# Reshaping a nanobody's interface with Georgenia glutaredoxin

The starting design is a nanobody (VHH) that sits against a helix and a neighboring strand of glutaredoxin from Georgenia, possibly one domain of the full protein. Every structure and binding effect described here is computed, and nothing has been measured.

Target sequence: MSTSPARVTVVTAPGCPFYAGVVNTLDKLAERHDLTVIEVLAQTPEGMVLVDEFRPAMMPLVLVDGVYFSEGVLPAERLEQRLAETRSA

Starting nanobody: QVQLVESGGGLVQAGGSLRLSCGASGTIINIVRLGWYRQASGKQRELVASIYRDGNTEYADSVKGRFTISRDNAKNTVYLQMNSLKPEDTAVYYCKATIRRGNERLYYWGQGTQVTVSS

A model of the two together, with the target as the first chain:
């Protein structure tokens, strides 16, 4: 394997209205980019650490390779640009 | 790992029908979405149809009423029934699986099967 996929972490709560849209966007981006999606519930120990660190005002919280990216609605075009800039093969 | 194998492509006359199959094999897997995509020469790959584990389906507008997606969960197999085929449906058809492994979503593609619709 010559490169590792981008790790996109999605921290969410049950019933979050933006969750489905975020996941659908990521599934679509995976058609053109090498990525893995890690889903974390905010009430788990792992999720609570992330919420405490990043203090999002909205769910879902989205991280790319551990770095804050967005919260709430996922800005698909901005993420795609970020993925293209940080991945070389 | 997971492997997807498409079958059922071929040459067919306009107005005809084909049924594509995609079998998933490998480690016991939790498939949350199975889909068919197509890529015509010189064009970007586009979604044709997808089906979720709960049975909900999506279709591209260009195929609604003509194509039907279905799955057999016991066999980890997805089907695309293509009726009333048009030359514009000519493309390589790809199967894609979205699976969950633990807390990860992973994406797998098949190798593609050619569908050619002659006028």
């Amino acid at each position: 394997m010559s490169t590792s996929p981008a790790r996109v972490t999605v921290v969410t709560a049950p019933g979050c209205p933006f969750y489905a849209g975020v996941v659908n966007t990521l599934d679509k981006l995976a058609e053109r980019h090498d990525l893995t999606v890690i889903e974390v519930l905010a009430q788990t120990p792992e999720g609570m650490v992330l919420v405490d660190e990043f203090r999002p005002a909205m769910m879902p919280l989205v991280l790319v390779d551990g770095v804050y990216f967005s919260e709430g609605v996922l800005p698909a075009e901005r993420l795609e640009q970020r993925l293209a800039e940080t991945r070389s093969a | 790992q997971v492997q997807l194998v498409e079958s059922g492509g071929g040459l067919v006359q306009a107005g005809g029908s084909l049924r594509l199959s995609c079998g998933a094999s490998g480690t016991i897997i939790n498939i949350v979405r199975l889909g068919w995509y197509r890529q015509a020469s010189g064009k970007q790959r586009e979604l044709v149809a997808s089906i979720y584990r709960d049975g909900n389906t999506e279709y591209a507008d260009s195929v609604k009423g003509r194509f039907t997606i279905s799955r057999d969960n016991a066999k980890n197999t997805v089907y695309l029934q293509m009726n009333s085929l048009k030359p514009e449906d000519t493309a390589v058809y790809y199967c894609k699986a979205t699976i969950r492994r633990g807390n990860e979503r992973l994406y797998y593609w098949g190798q593609g099967t050619q569908v050619t619709v002659s006028s």

Numbering is sequential along each chain, with no antibody scheme applied. The binder's CDR3 runs along the target's strand, where binder Asn103 and Arg105 form backbone hydrogen bonds with Glu39 and Val37. Binder Arg100 and Arg105 make salt bridges to target Glu39, and Leu106 rests on target Thr36. On the helix, target Asp27 meets binder Arg33, Lys96, Arg105 and Tyr107, while target Glu31 meets framework residues Tyr37 and Trp109.

Each round mutates the template, the best design so far, and is compared with it.

## CDR3 along the target's strand

Round 1. With p.Glu104Ser + p.Tyr107His, the binder is predicted to hold the target far less firmly. In the template, binder Glu104 only grazes target Arg7, Val37 and Ile38, whereas Tyr107 hydrogen bonds to Asp27 and lies against Asp27, Ala30, Leu35 and Val37. The variant has no reliable pose. Histidine's smaller, more polar ring may fill the tyrosine's site poorly, but the two mutations cannot be separated. Neither is kept.

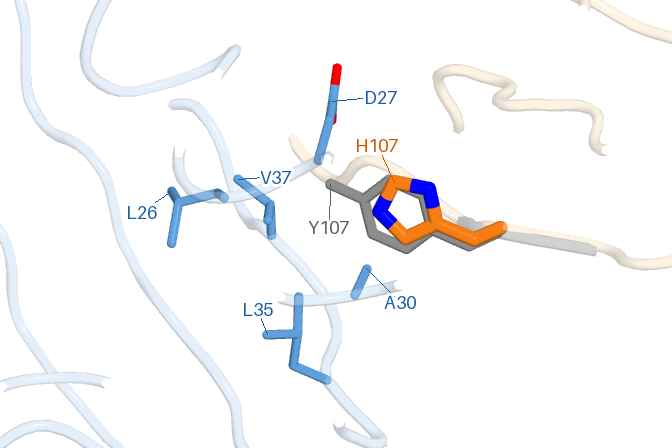
Binder p.Tyr107His overlaid on the template's pose near target Asp27, Ala30, Leu35 and Val37, with the old side chain gray, the new one orange and target residues blue. Only one of the repeated predictions is pictured each time, with dashes for its possible hydrogen bonds; only those that persist from model to model count as bonds in the text.

Round 2. Per the model, binding after p.Arg100Trp moves sharply upward. Binder Arg100 has a salt bridge with target Glu39, and tryptophan packs against that residue instead. Binder Arg105 also loses its packing and salt bridge there. An exposed ion pair competes with water and can be worth little, so a broad ring covering the surface may serve better. The variant becomes the template.

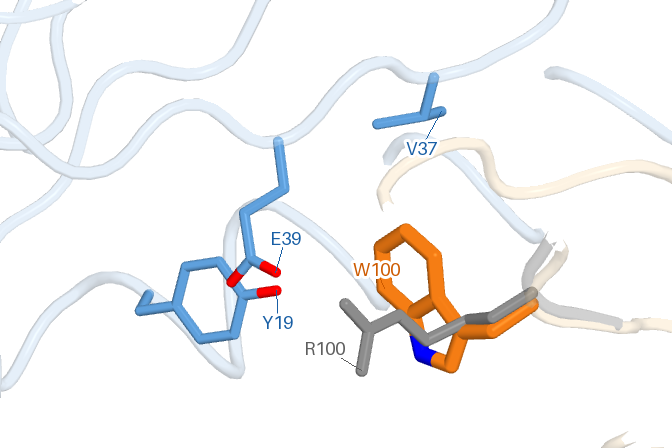
Binder p.Arg100Trp beside target Tyr19, Val37 and Glu39.

Round 3. For p.Asn103Trp, the computed verdict is a severely impaired binder. Binder Asn103 pairs backbone to backbone with target Glu39, makes a further hydrogen bond to its backbone and packs against it. With tryptophan, the complex cannot be placed with confidence. The bulky ring may disrupt a close fit that suits a small polar residue, and Asn103 stays.

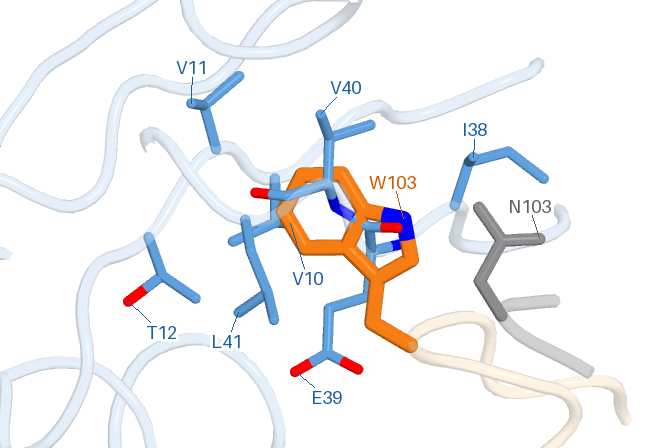
Binder p.Asn103Trp overlaid on the template's pose near target Ile38, Glu39 and Val40.

## The helix face around target Asp27

Round 4. The short version for p.Lys96Arg is that binding is predicted to be better. Like lysine, the binder's new arginine hydrogen bonds to the backbone of target Asp27, and its longer side chain adds packing and a salt bridge with Glu31. The broad guanidinium group may fit this stretch of helix better, although that does not show the salt bridge itself is responsible. Arg96 joins the template.

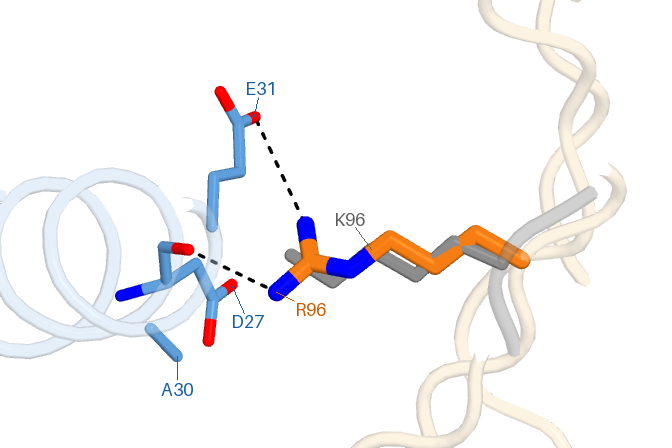
Binder p.Lys96Arg beside target Asp27, Ala30 and Glu31.

Round 5. The expected effect of p.Arg105Phe on affinity is strongly detrimental. Binder Arg105 packs against target Val23, forms a salt bridge with Asp27 and pairs its backbone with Val37. Phenylalanine could supply a nonpolar surface but has no charge to offer Asp27, which may be why no dependable pose emerges. The template is unchanged.

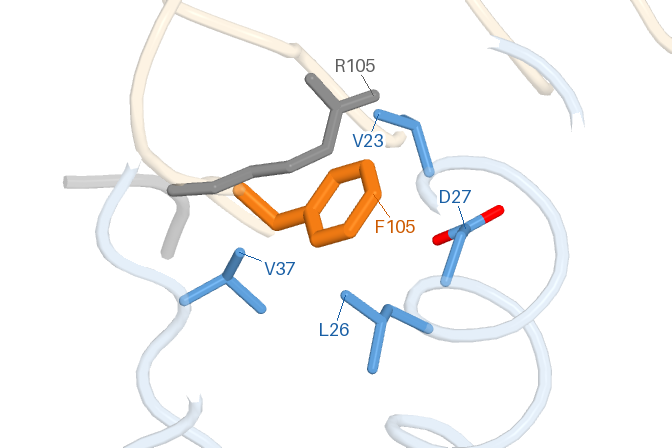
Binder p.Arg105Phe with target Val23, Leu26, Asp27 and Val37.

Round 6. After p.Arg105Ile, the binder is predicted to show a large loss in affinity, and its placement is again uncertain. Isoleucine generally suits strands, but it is short and uncharged. It probably cannot reproduce arginine's reach from the backbone pairing at target Val37 across to Asp27. The mutation is dropped.

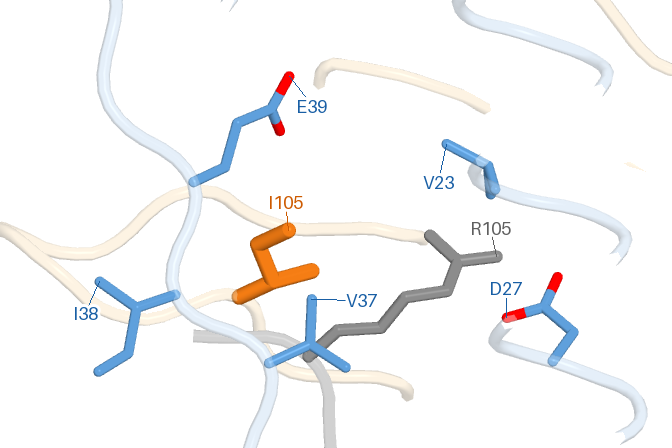
Binder p.Arg105Ile with target Val23, Asp27, Val37 and Glu39.

Round 7. With p.Tyr107Ile, the modelled binder grips the target much less firmly. Binder Tyr107 hydrogen bonds to target Asp27 and covers Asp27, Ala30 and Val37, while the variant has no trustworthy pose. This time the mutation stands alone, so the tyrosine clearly matters to the prediction. Its flat ring and hydroxyl probably work together, and neither isoleucine nor histidine reproduces that combination. Tyr107 stays.

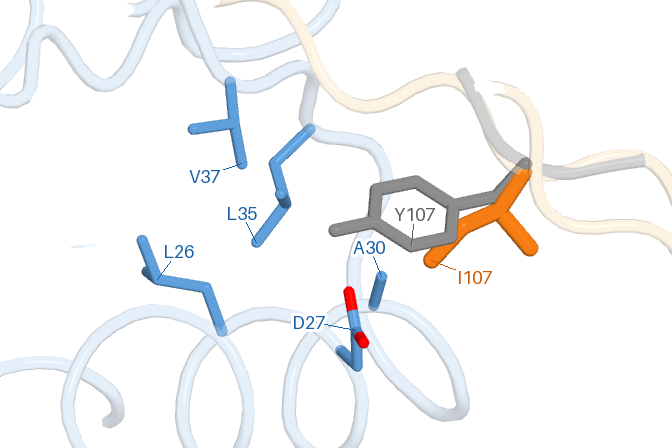
Binder p.Tyr107Ile overlaid on the template's pose near target Asp27, Ala30, Leu35 and Val37.

Round 8. Per the model, binding after p.Arg96Met moves neither up nor down. Methionine gives up the arginine's contacts with target Asp27 and Glu31 and makes no lasting ones of its own. Elsewhere, binder Arg45 gains a hydrogen bond to the backbone of Glu31, and binder Glu104 stops packing on target Ile38. The salt bridge from position 96 thus seems dispensable, perhaps because Arg45 compensates. The template keeps Arg96.

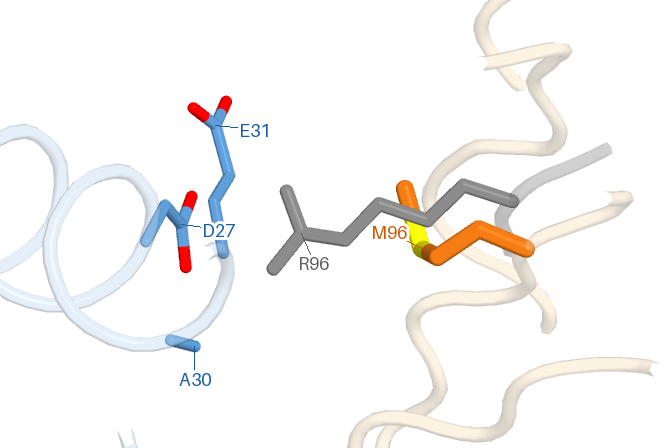
Binder p.Arg96Met with target Asp27, Ala30 and Glu31.

Round 9. The predicted verdict on p.Arg105Glu is a badly impaired binder. No credible pose is found. The mutation reverses the charge of the side chain that pairs with target Asp27, so repulsion on this acidic surface is a plausible cause. It is not kept.

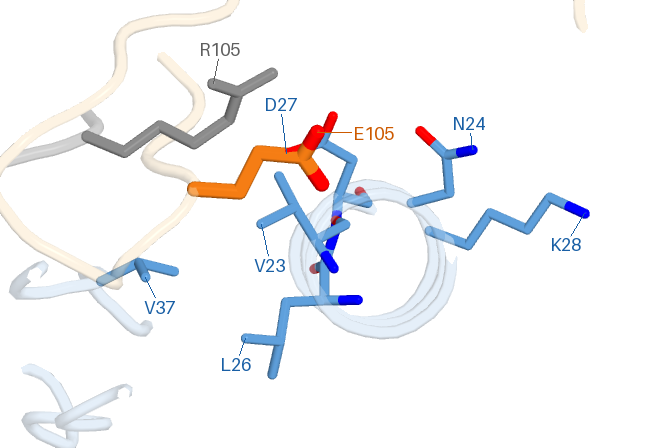
Binder p.Arg105Glu overlaid on the template's pose near target Val23, Asp27 and Val37.

Round 10. In short, p.Arg105Tyr + p.Leu106Val likely binds far worse in the model. Binder Tyr105 keeps the backbone pairing with target Val37, packs on Val23 and Val37 and hydrogen bonds to Tyr19, but arginine's salt bridge with Asp27 is gone. Val106 loses the leucine's contact with target Thr36.

Binder Arg33 and Arg96 now form salt bridges with Asp27, and Thr98 hydrogen bonds to it. Meanwhile, binder Tyr107 loses its hydrogen bond to Asp27, and Asn103 loses one to the backbone of Glu39. The new partners for Asp27 apparently do not make up for the losses. Both mutations are discarded.

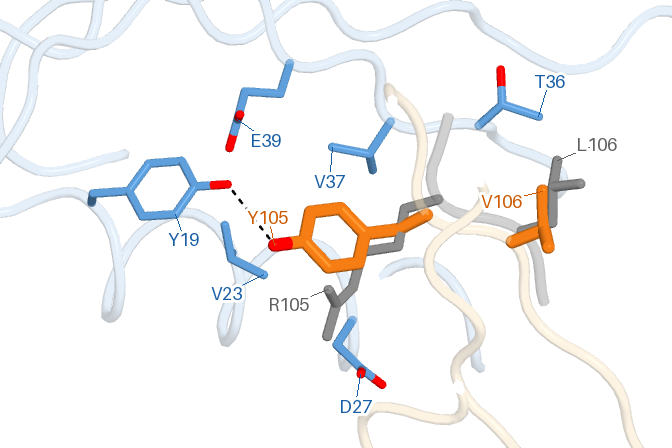
Binder p.Arg105Tyr + p.Leu106Val with target Tyr19, Val23, Asp27, Thr36 and Val37.

Round 11. For p.Arg105His, the computed effect on affinity is highly detrimental. Histidine preserves the backbone pairing, packs on target Val23, Val37 and Glu39, and hydrogen bonds to Glu39. Short and mostly neutral, it does not pair with Asp27. Binder Arg33 and Arg96 again take up that acid, and Tyr107 again loses its hydrogen bond. This suggests that Arg105 helps organize the contacts around Asp27, and it stays.

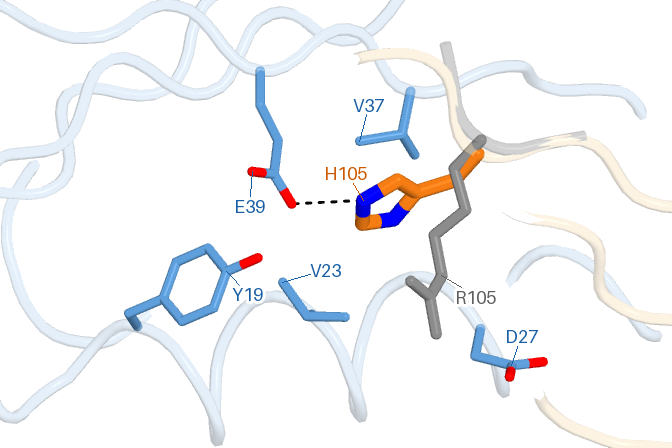
Binder p.Arg105His with target Val23, Asp27, Val37 and Glu39.

Round 12. After p.Arg105Trp, the binder is expected to lose a great deal of affinity. Tryptophan spreads over target Val23, Leu26, Val37 and Glu39, keeps the backbone pairing and hydrogen bonds to Glu39, but arginine's salt bridge disappears and the pose shifts. Binder Val32 and Arg33 now touch Val23, and Arg33 pairs with Asp27.

Binder Arg96 no longer packs on target Glu31, nor Tyr107 on Val37, and Asn103 loses a hydrogen bond to the backbone of Glu39. The extra bulk seems to be accommodated at the expense of the surrounding fit, and the template stands.

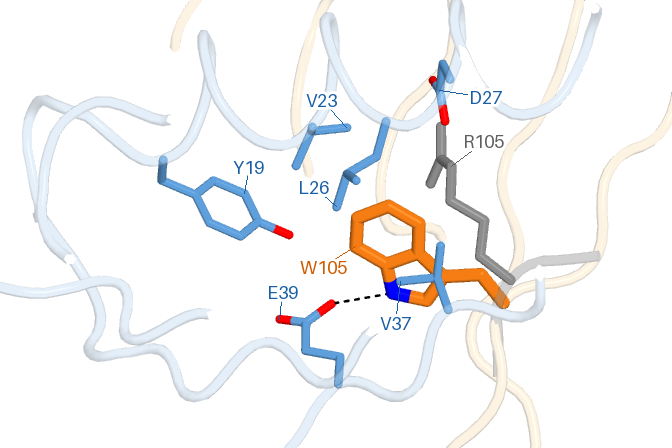
Binder p.Arg105Trp with target Val23, Leu26, Asp27, Val37 and Glu39.

## The CDR loops and the interface rim

Round 13. With p.Ile29Leu + p.Asn56Pro + p.Thr98Val, the binder is predicted to hold the target more firmly. Binder positions 29 in CDR1 and 56 in CDR2 have no stable target contact before or after. In CDR3, Val98 only brushes target Asp27, as threonine does. The contacts do not explain the gain. Proline might stiffen its loop, but no single mutation can be credited, and all three enter the template.

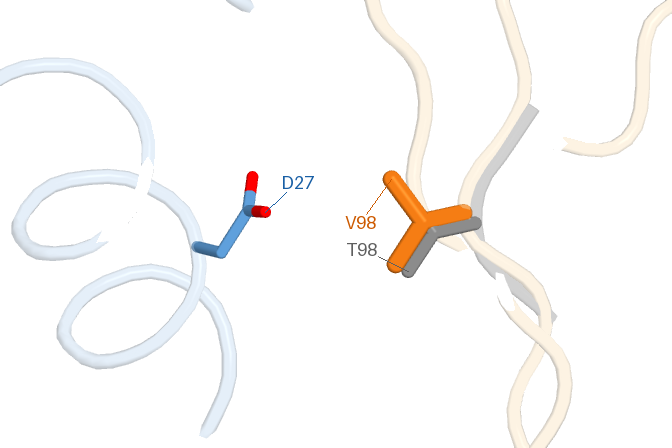
Binder p.Thr98Val beside target Asp27.

Round 14. The model has binding after p.Arg33Tyr staying about level. Although binder Arg33 pairs with target Asp27 in the starting design, it has no persistent contact in this template, and neither does tyrosine. Its charge appears to matter little here. The mutation is not carried forward.

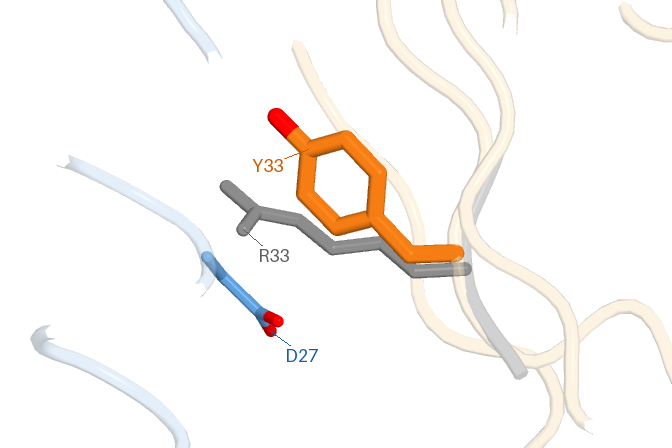
Binder p.Arg33Tyr with target Asp27.

Round 15. The modelled verdict on p.Trp100Tyr + p.Arg105Lys + p.Leu106Phe is a greatly impaired binder. Binder Tyr100 still packs on target Glu39 and adds a hydrogen bond to it, and Phe106 still rests on Thr36. Lys105 keeps the backbone pairing and the Asp27 salt bridge and gains one with Glu39, but loses arginine's packing on Val23 and Val37.

Elsewhere, binder Asn103 packs on Glu39, Glu104 gains a salt bridge with target Arg7 and a hydrogen bond to Thr36, and Arg96 loses its salt bridge with Glu31. Positive charge alone may be insufficient at 105, though the other two mutations could also be responsible. None is kept.

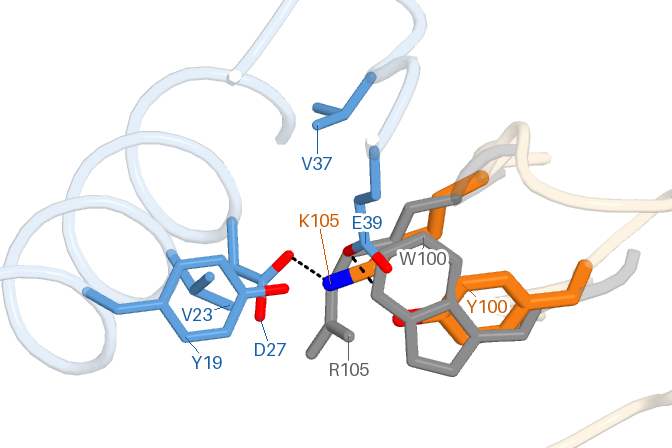
Binder p.Arg105Lys + p.Trp100Tyr with target Val23, Asp27, Val37 and Glu39.

Round 16. Put briefly, p.Arg96Ser + p.Trp100Glu is predicted to bind worse. Binder Ser96 loses arginine's contacts with target Asp27 and Glu31, while Glu100 replaces the packed ring with a negative charge close to target Glu39. Since methionine is tolerated at 96, the change at 100 is the likelier cause, although serine is not tested alone. The template is retained.

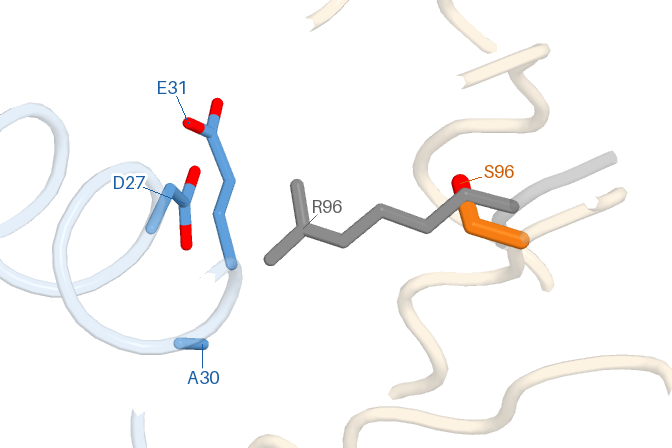
Binder p.Arg96Ser with target Asp27, Ala30 and Glu31.

Round 17. The predicted effect of p.Arg33Asn + p.Tyr52Trp on affinity is beneficial. Binder position 33 remains without a lasting target contact. In CDR2, Trp52 just reaches target Asp27, which tyrosine does not steadily touch, and binder Arg96 stops packing on Glu31. These small changes do not account for the gain or show which mutation supplies it. Both are kept.

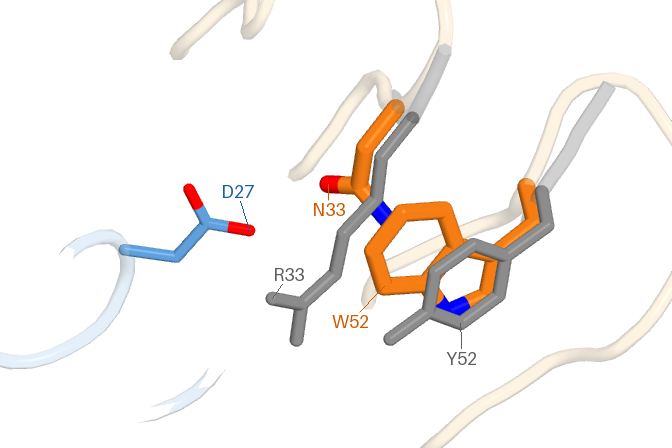
Binder p.Tyr52Trp + p.Arg33Asn with target Asp27.

## The resulting interface

The best design overall carries p.Ile29Leu + p.Arg33Asn + p.Tyr52Trp + p.Asn56Pro + p.Lys96Arg + p.Thr98Val + p.Arg100Trp. It is predicted to bind far better than the starting design, with a confidently modelled interface.

Final nanobody: QVQLVESGGGLVQAGGSLRLSCGASGTILNIVNLGWYRQASGKQRELVASIWRDGPTEYADSVKGRFTISRDNAKNTVYLQMNSLKPEDTAVYYCRAVIWRGNERLYYWGQGTQVTVSS

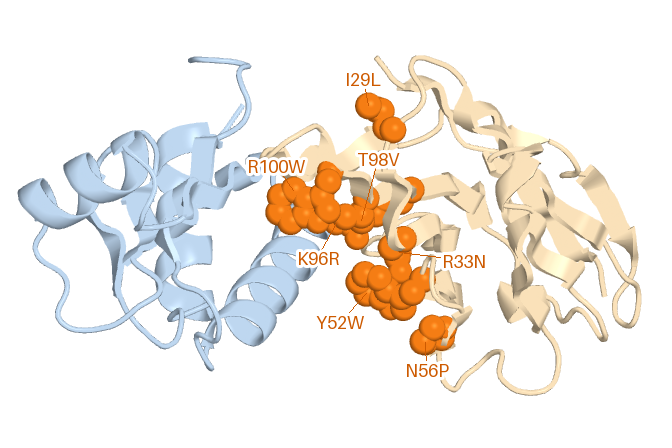
The final complex, with the target pale blue, the binder pale orange and side chains that differ from the start as orange spheres.

## What this target wants from a binder

The predictions favor a CDR3 that pairs its backbone with target Val37 and Glu39 while presenting side chains to the helix around Asp27. Binder position 105 calls for arginine, which combines a salt bridge to Asp27 with packing on Val23 and Val37. Position 107 favors tyrosine, which hydrogen bonds to Asp27 and covers Ala30, Leu35 and Val37. Position 100 does best with tryptophan against Glu39, and 103 with its small, polar asparagine.

In supporting roles, binder Leu106 rests on target Thr36, Glu104 pairs with Arg7, and framework Tyr37 and Trp109 meet Glu31. Position 96 favors arginine over lysine but accepts methionine, and 33 needs no charge.

The predictions argue against aromatic, branched or acidic replacements at 105, isoleucine at 107, tryptophan at 103 and probably an acid at 100. Added salt bridges are an unreliable guide on this surface. The designs that fare best preserve the arrangement of binder Arg105 and Tyr107 around target Asp27 and make their changes around it.